Mutating a nanobody against a bacterial GIY-YIG domain-containing protein

The target is a bacterial GIY-YIG domain-containing protein: MTWYFYVVQTVKGALYAGITTNVRRRYHEHVTGSRKAAKFLRANPPSKLVFKCRIGSRSLALKVEYRFKRLPKRSKEAIIRTGVLHFDRKSGEIQQ

The starting nanobody, numbered sequentially rather than by an antibody scheme: EVQLVESGGGLVQAGGSLRLSCVASGIDIDDVNMAWYRQPPGNERDWVATIFYVGLYYADSVKGRFTVSRDNAKNTLYLQMNSLEPEDTATYYCWDNFNQIWGQGTLVTVSS

Modelled complex:
Amino acid sequence: MTWYFYVVQTVKGALYAGITTNVRRRYHEHVTGSRKAAKFLRANPPSKLVFKCRIGSRSLALKVEYRFKRLPKRSKEAIIRTGVLHFDRKSGEIQQ
Amino acid sequence: EVQLVESGGGLVQAGGSLRLSCVASGIDIDDVNMAWYRQPPGNERDWVATIFYVGLYYADSVKGRFTVSRDNAKNTLYLQMNSLEPEDTATYYCWDNFNQIWGQGTLVTVSS
């Protein structure tokens, strides 16, 4: 089962990162504000999906998500703008 | 298997225009981040432009001169390059961010 990494931008410009096996379904859950939606996105309405990429295993996707969330906002924005996410296939470490 | 094939490169005079194409197979380009990069001779690859849904992003050096677009029916990414300068000489690559895959590149040479 293939896992994907994605980023949502809120109406106020905040970034929310997540992982899923189905980006379209997961994004729809967030947009509709259902009880399945992330707590953050129920309080901070999503505006658009701004990034997605194929990762592979759940374990690697969790590592990439963890590392991305700890990046400075400018680094997150650069990844989204350039469309480049380089990461180590073993550690999930993100390289700029 | 995903494949990206660039074309449309060549020799052009400064001030001229070229339109690059990147034909994709194995993925729908309208649903993923797609980007153009370029590698000047003897240098690293530099980001040029990105398209994702309605989002368009450009490097400062190409703003106003280059336009990224796509044709979903042909599953093809485009880069329209106008007002070309010798500094735009490079091998141009398309990038499929979703699968983390590069195309093979197409050479653009801008002569003065």

Every structure and outcome here reflects a computer prediction of the interface, and none is a laboratory measurement.

1. The first mutant carries T50F in the binder's CDR2, where threonine hydrogen-bonds to the backbone of target R81 and T82 at the end of a helix. The mutation is expected to reduce affinity, so the starting sequence remains the working design. The mutant has no reliable pose from which to read contacts, but phenylalanine lacks the hydroxyl and is probably too bulky this close to the target backbone.

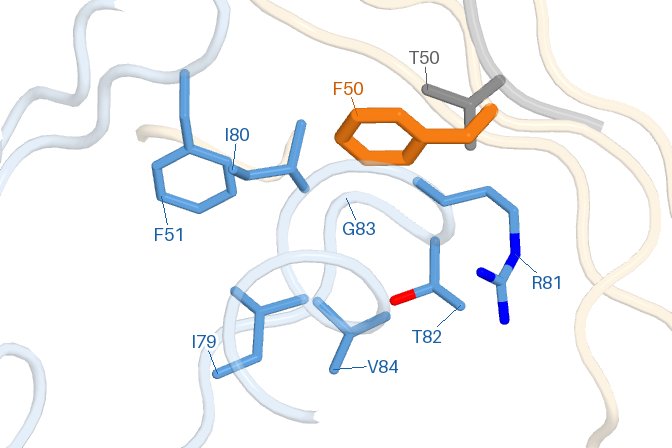
Binder T50F near target R81, T82 and G83, with the old side chain gray, the new one orange and target residues blue. Each close-up shows one of several predicted models, with close polar atoms joined by dashes; only those that persist from model to model count as bonds in the text.

2. N33M changes a CDR1 asparagine that lies against target F51 and hydrogen-bonds to the backbone of target K52. The result is a poorer predicted binder, and its placement is uncertain. Methionine could still cover a nonpolar surface, but it cannot pair with a strand's backbone as an amide does, which may be the greater cost.

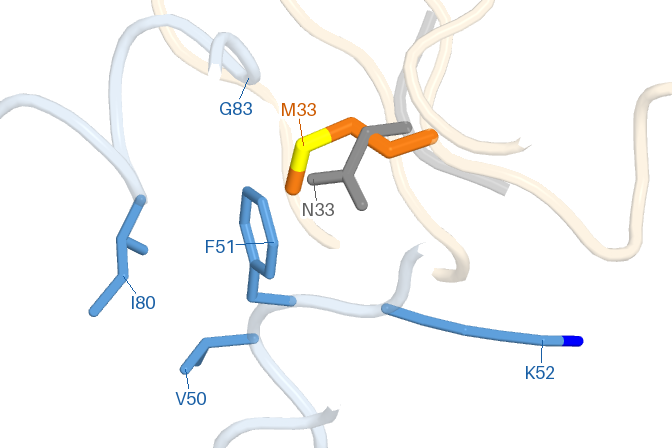
Binder N33M beside target F51, K52 and G83.

3. N97I and N99D come together in CDR3. Binder N97 touches target F51 and G83 and bonds to the backbone of target K52, while binder N99 hydrogen-bonds to target R54. The pair is expected to reduce affinity, and no dependable pose emerges. An aspartate near an arginine seems reasonable, so the lost amide at 97 is a plausible culprit, but the two effects cannot be separated.

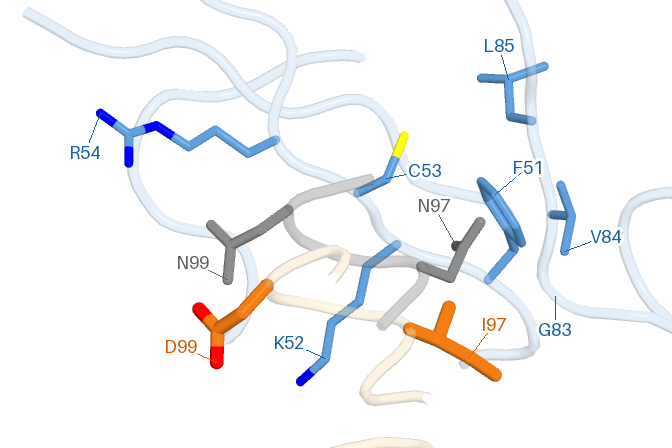
Binder N97I and N99D with target F51, K52, R54 and G83.

4. This mutant combines Y53L in CDR2 with Q100V in CDR3. The tyrosine rests on target L49, and the glutamine hydrogen-bonds to the backbone of target L85. It is a poorer predicted binder, with no trustworthy arrangement on the target. Valine cannot replace a side-chain hydrogen bond, and leucine may not reach as far as the ring does.

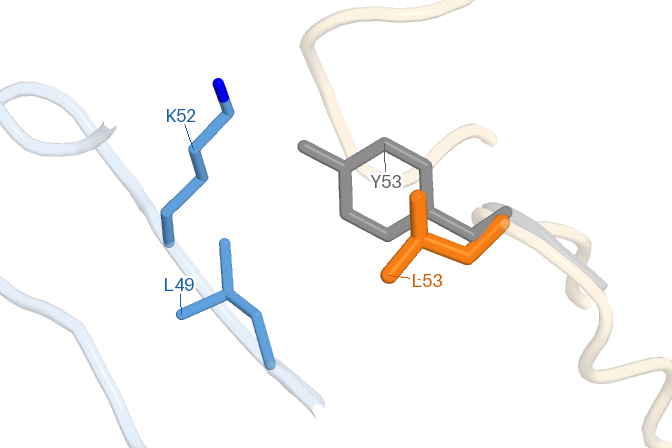
Binder Y53L near target L49 and K52.

5. D31E and A35V both fall in CDR1. Binder D31 holds target K52 through a salt bridge and a backbone hydrogen bond, while binder A35 only grazes target T82. Together the mutations are expected to reduce affinity. The pose is unresolved, so either the longer acid or the bulkier valine could be responsible.

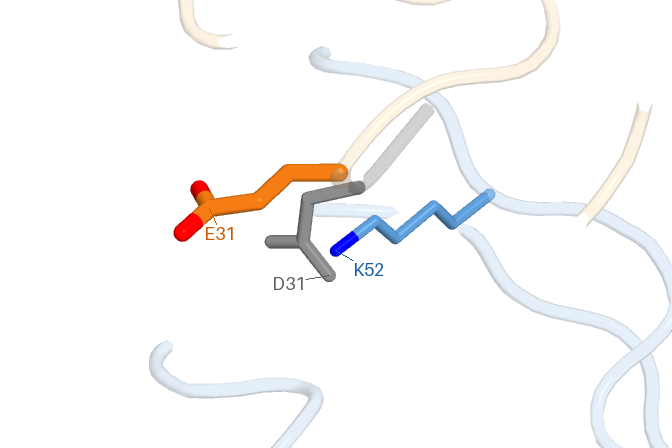
Binder D31E next to target K52.

6. Y53K and F98I replace two aromatic residues. Binder Y53 contacts target L49; binder F98, in CDR3, lies against target Y4, K52 and C53 and pairs backbone to backbone with target R54. A poorer predicted binder results, without a convincing pose. The new lysine may be unwelcome near target K52, and isoleucine probably covers less surface than the flat ring.

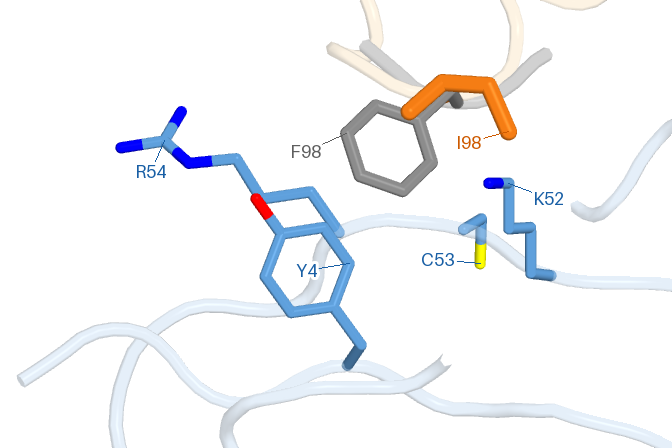
Binder F98I among target Y4, K52, C53 and R54.

7. N33P and T50R alter two residues that hydrogen-bond to the target backbone, the first at K52 and the second at R81 and T82. The combination is expected to reduce affinity, and the nanobody cannot be placed reliably. Both mutations are suspect: proline has no hydrogen-bond donor, and arginine brings length and positive charge close to target R81.

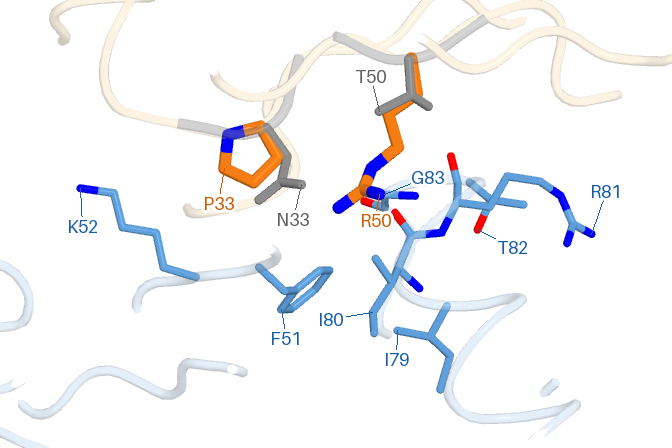
Binder T50R and N33P with target F51, K52, R81 and T82.

8. T50A and F98L shrink two side chains. The threonine bonds to the backbone of target R81 and T82, and the phenylalanine covers target Y4, K52 and C53. This mutant is a poorer predicted binder whose contacts cannot be assigned. Alanine is unlikely to crowd anything, so the missing hydroxyl, the missing ring or both probably account for the loss.

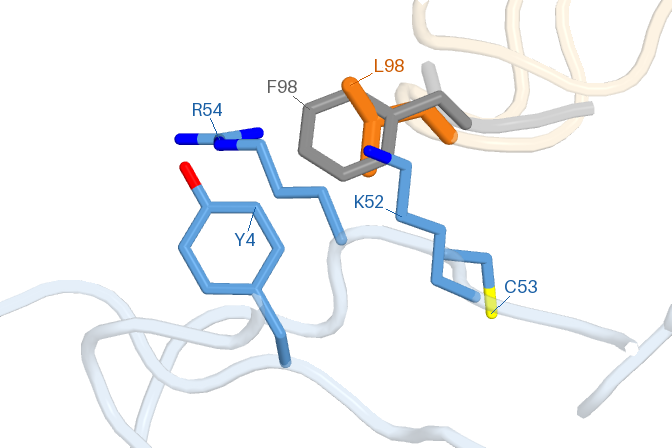
Binder F98L beside target Y4, K52, C53 and R54.

9. V32E in CDR1 accompanies N97L in CDR3. Binder V32 has only a glancing contact with target K52, whereas binder N97 bonds to that residue's backbone and touches target F51 and G83. These mutations are expected to reduce affinity and leave the pose in doubt. As with N97I, a hydrocarbon in place of the amide may leave a backbone group unpaired, although a second mutation clouds both cases.

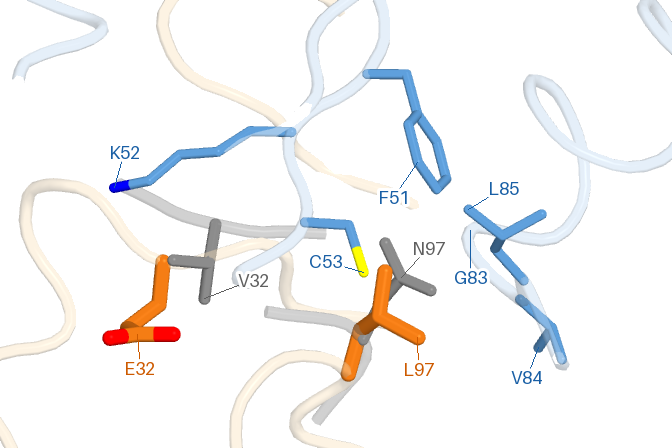
Binder N97L and V32E near target F51, K52 and G83.

10. D31E returns, now with Y57F in CDR2. Binder D31 forms its salt bridge and backbone hydrogen bond with target K52, and binder Y57 leans on target R81. The mutant is a far better predicted binder and becomes the working design. The pose shifts: binder E31 forms a salt bridge with target R54, and binder F57 spreads over target R81, T82 and G83. Binder N33 gains contact with target C53 and a bond to the backbone of target G83. Binder Y37 trades target T82 and V84 for a hydrogen bond to target H86, and binder W47 leaves target R81. The longer acid and less polar ring may jointly favor this arrangement, but neither can take sole credit.

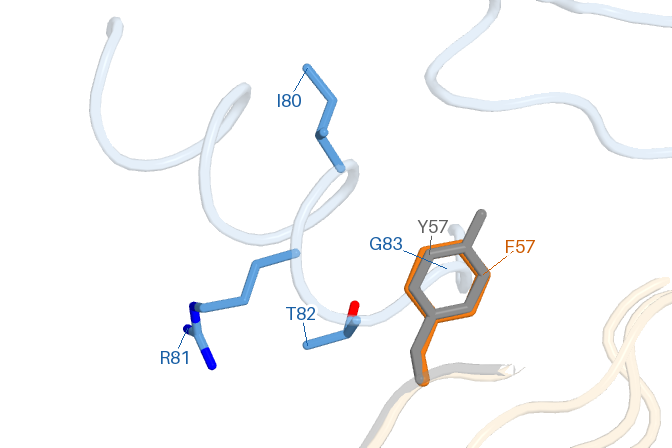
Binder Y57F with target I80, R81, T82 and G83.

11. F98Y adds a hydroxyl to the CDR3 ring. In the shifted pose, binder F98 sits against target R54 and I55, and its backbone hydrogen-bonds to target R89. This single mutation is expected to reduce affinity sharply. No reliable pose shows why, though the site may lack either room or a partner for the hydroxyl.

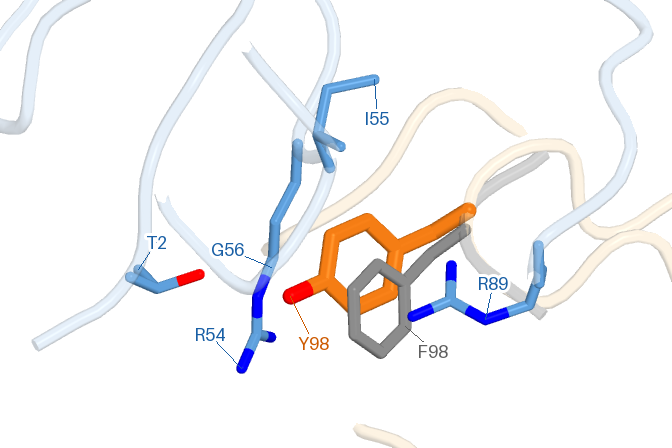
Binder F98Y near target R54, I55, G56 and R89.

12. N33F is paired with W95T in CDR3. Binder N33 now bonds to the backbone of target K52 and G83 and touches target C53, while binder W95 rests on target H86. The mutant is a much poorer predicted binder with no settled placement. Phenylalanine cannot bridge those backbone groups, and threonine probably leaves much of the histidine uncovered.

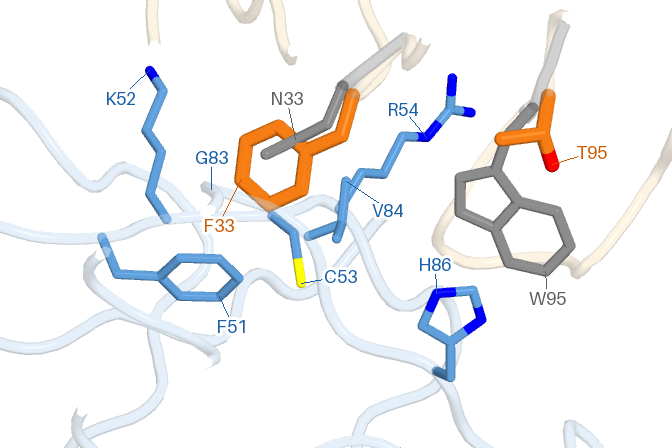
Binder N33F and W95T with target K52, C53, G83 and H86.

13. E31Y and F98S replace the acid that pairs with target R54 and the ring that lies on target R54 and I55. They are expected to reduce affinity greatly. Binder Y31 only brushes the arginine, and binder N33 loses its contact with target C53. Binder S98 touches target R54, bonds to its backbone and keeps the bond to target R89, but no longer reaches target I55. The added hydrogen bond apparently cannot make up for losing both the salt bridge and the aromatic packing.

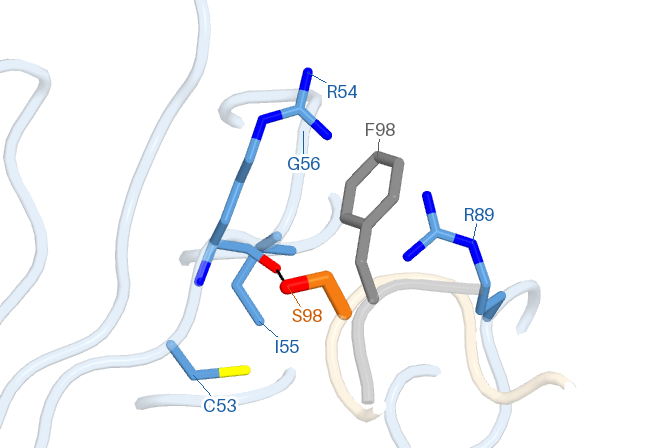
Binder F98S beside target R54, I55 and R89.

14. F98R puts a flexible, charged side chain where the ring meets target R54 and I55. It gives a far poorer predicted binder, and the complex is too uncertain to inspect. Repulsion from target R54 and R89 is plausible, on top of the lost nonpolar fit.

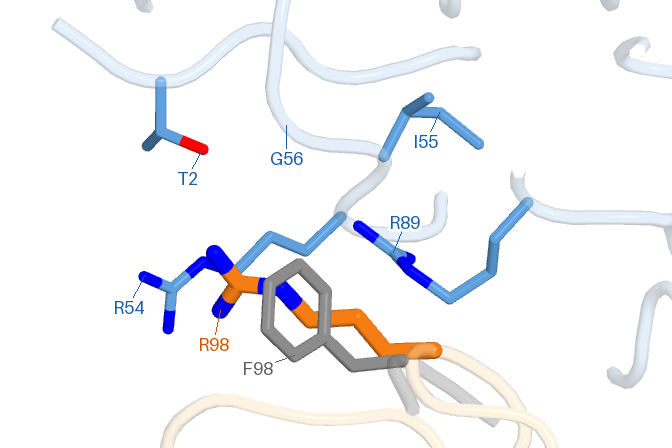
Binder F98R among target R54, I55, G56 and R89.

15. T50Q and F57L both lie in CDR2. Binder T50 bonds to the backbone of target T82 and touches target G83 and V84; binder F57 covers target R81 through G83. The pair is expected to reduce affinity substantially, and no credible pose appears. Glutamine is polar but may be too long for the threonine's place, though this mutant alone cannot exclude a cost from the leucine.

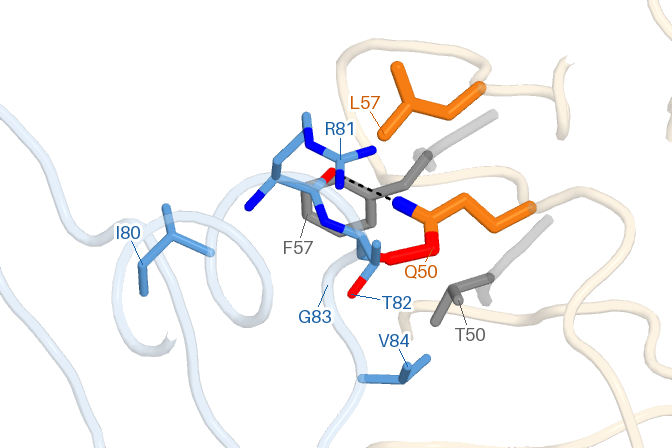
Binder T50Q and F57L near target R81, T82, G83 and V84.

16. F98W and Q100V change CDR3 together. Binder F98 contacts target R54 and I55, while binder Q100 now bonds to the backbone of target L85 and F87 and lies along target H86, F87 and R89. The outcome is a much poorer predicted binder of uncertain orientation. Tryptophan may overfill a site that also disfavors tyrosine, and valine has neither the reach nor the amide of glutamine.

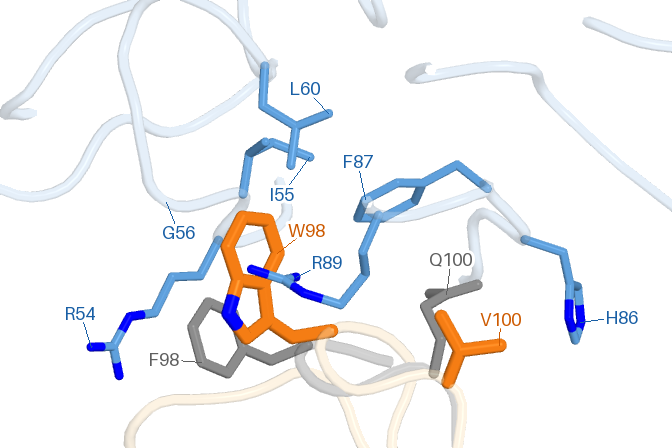
Binder F98W and Q100V with target R54, I55, H86, F87 and R89.

17. Y53D replaces the CDR2 tyrosine, which in the current pose rests against target K52. The mutation is expected to enhance affinity greatly and joins the working design. Binder D53 keeps that contact and adds a salt bridge to the lysine. Nearby, binder F52 gains contact with target K52, and binder V54 with target L49. Because this mutation comes alone, the gain belongs to it, probably through charge pairing and a closer approach of its neighbors.

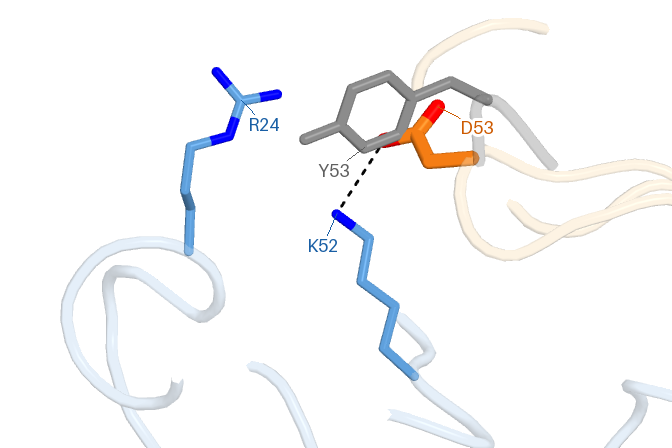
Binder Y53D with target R24 and K52.

18. F52V in CDR2 comes with N97V in CDR3. Binder F52 leans on target K52, and binder N97 touches target V84 and L85 while bonding to the latter's backbone. Compared with the working design, this is a far poorer predicted binder that lacks a dependable pose. Every nonpolar replacement at binder 97 accompanies a loss, which suggests that the amide matters, but removing the ring at binder 52 could also contribute.

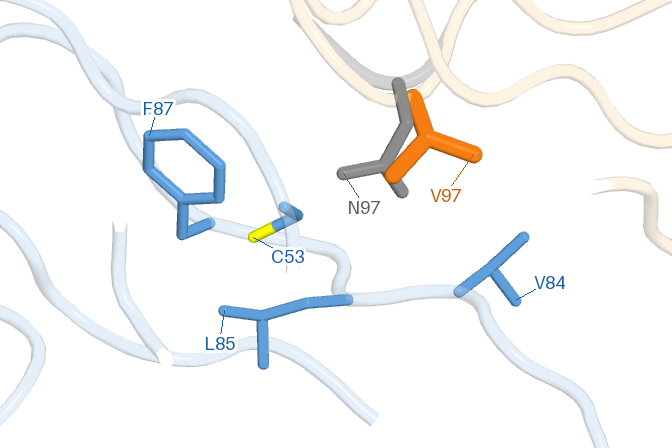
Binder N97V near target C53, V84, L85 and F87.

19. V54L and F57L place two leucines in CDR2. Binder V54 touches target L49, and binder F57 at this point contacts target T82 and G83. The mutant is a better predicted binder, and both mutations are kept. Binder L54 extends across target L49, V50, F51 and K52, while binder L57 touches only target T82. Binder F52 moves from target K52 to G83, and binder T50 loses contact with target V84. Broader coverage of the strand is a likely source of the gain, although neither leucine is tested alone. Since F57L is tolerated here, T50Q becomes the likelier problem in mutant 15.

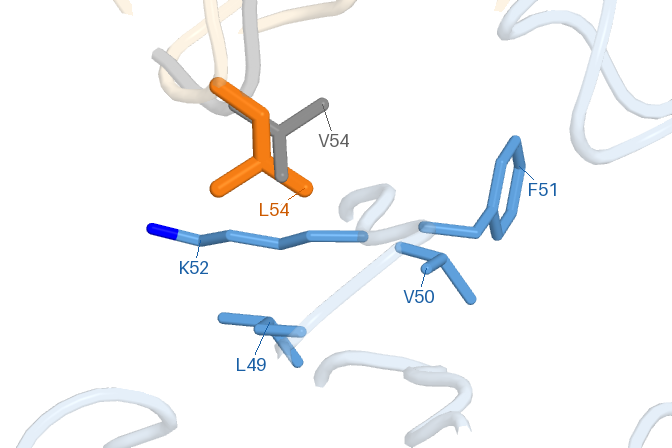
Binder V54L along target L49, V50, F51 and K52.

The best design overall carries D31E, Y53D, V54L and Y57L, and is a far better predicted binder than the start, with a confidently modelled interface: EVQLVESGGGLVQAGGSLRLSCVASGIDIDEVNMAWYRQPPGNERDWVATIFDLGLLYADSVKGRFTVSRDNAKNTLYLQMNSLEPEDTATYYCWDNFNQIWGQGTLVTVSS

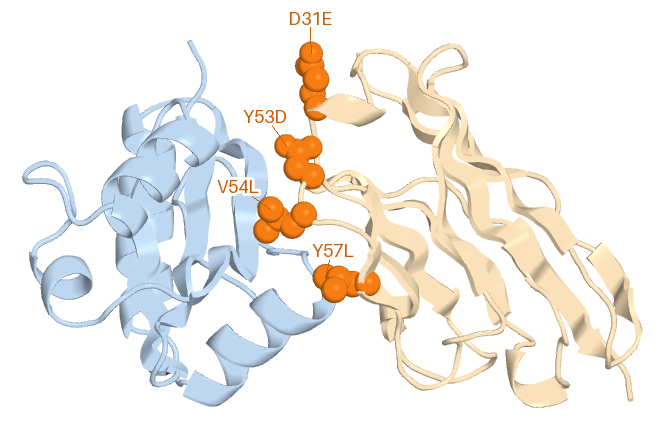
The whole final complex, with the target pale blue, the binder pale orange and the side chains that differ from the start as orange spheres.

The predictions favor a binder that meets the basic residues of the target's strand with acids: glutamate at binder 31 for target R54, and aspartate at binder 53 for target K52. The aspartate has the cleanest support, since it is tested alone. They also favor nonpolar side chains in CDR2, with leucine at binder 54 over target L49 through K52, and leucine or phenylalanine at binder 57 beside target T82. Those preferences, like the one for glutamate, come from paired mutations.

Much of the modelled interface consists of polar side chains meeting the target backbone. Binder N33 bonds to target K52 and G83, binder T50 to target T82, binder N97 to target L85, and binder Q100 to target L85 and F87. The predictions favor keeping these amides and the small hydroxyl, with direct evidence at 33 and 50 and only paired mutations at 97 and 100. Aromatic residues complete the surface: binder Y37, W95 and W102 meet target H86, binder W47 meets target T82, and binder F52 meets target G83, though none is tested individually.

At binder 98, against target R54, I55 and R89, the predictions favor phenylalanine: every mutant that replaces it fares worse, even the one that only adds a hydroxyl. They argue against placing positive charge there, enlarging binder T50, or trading a side chain that bonds to the target backbone for a hydrophobic one.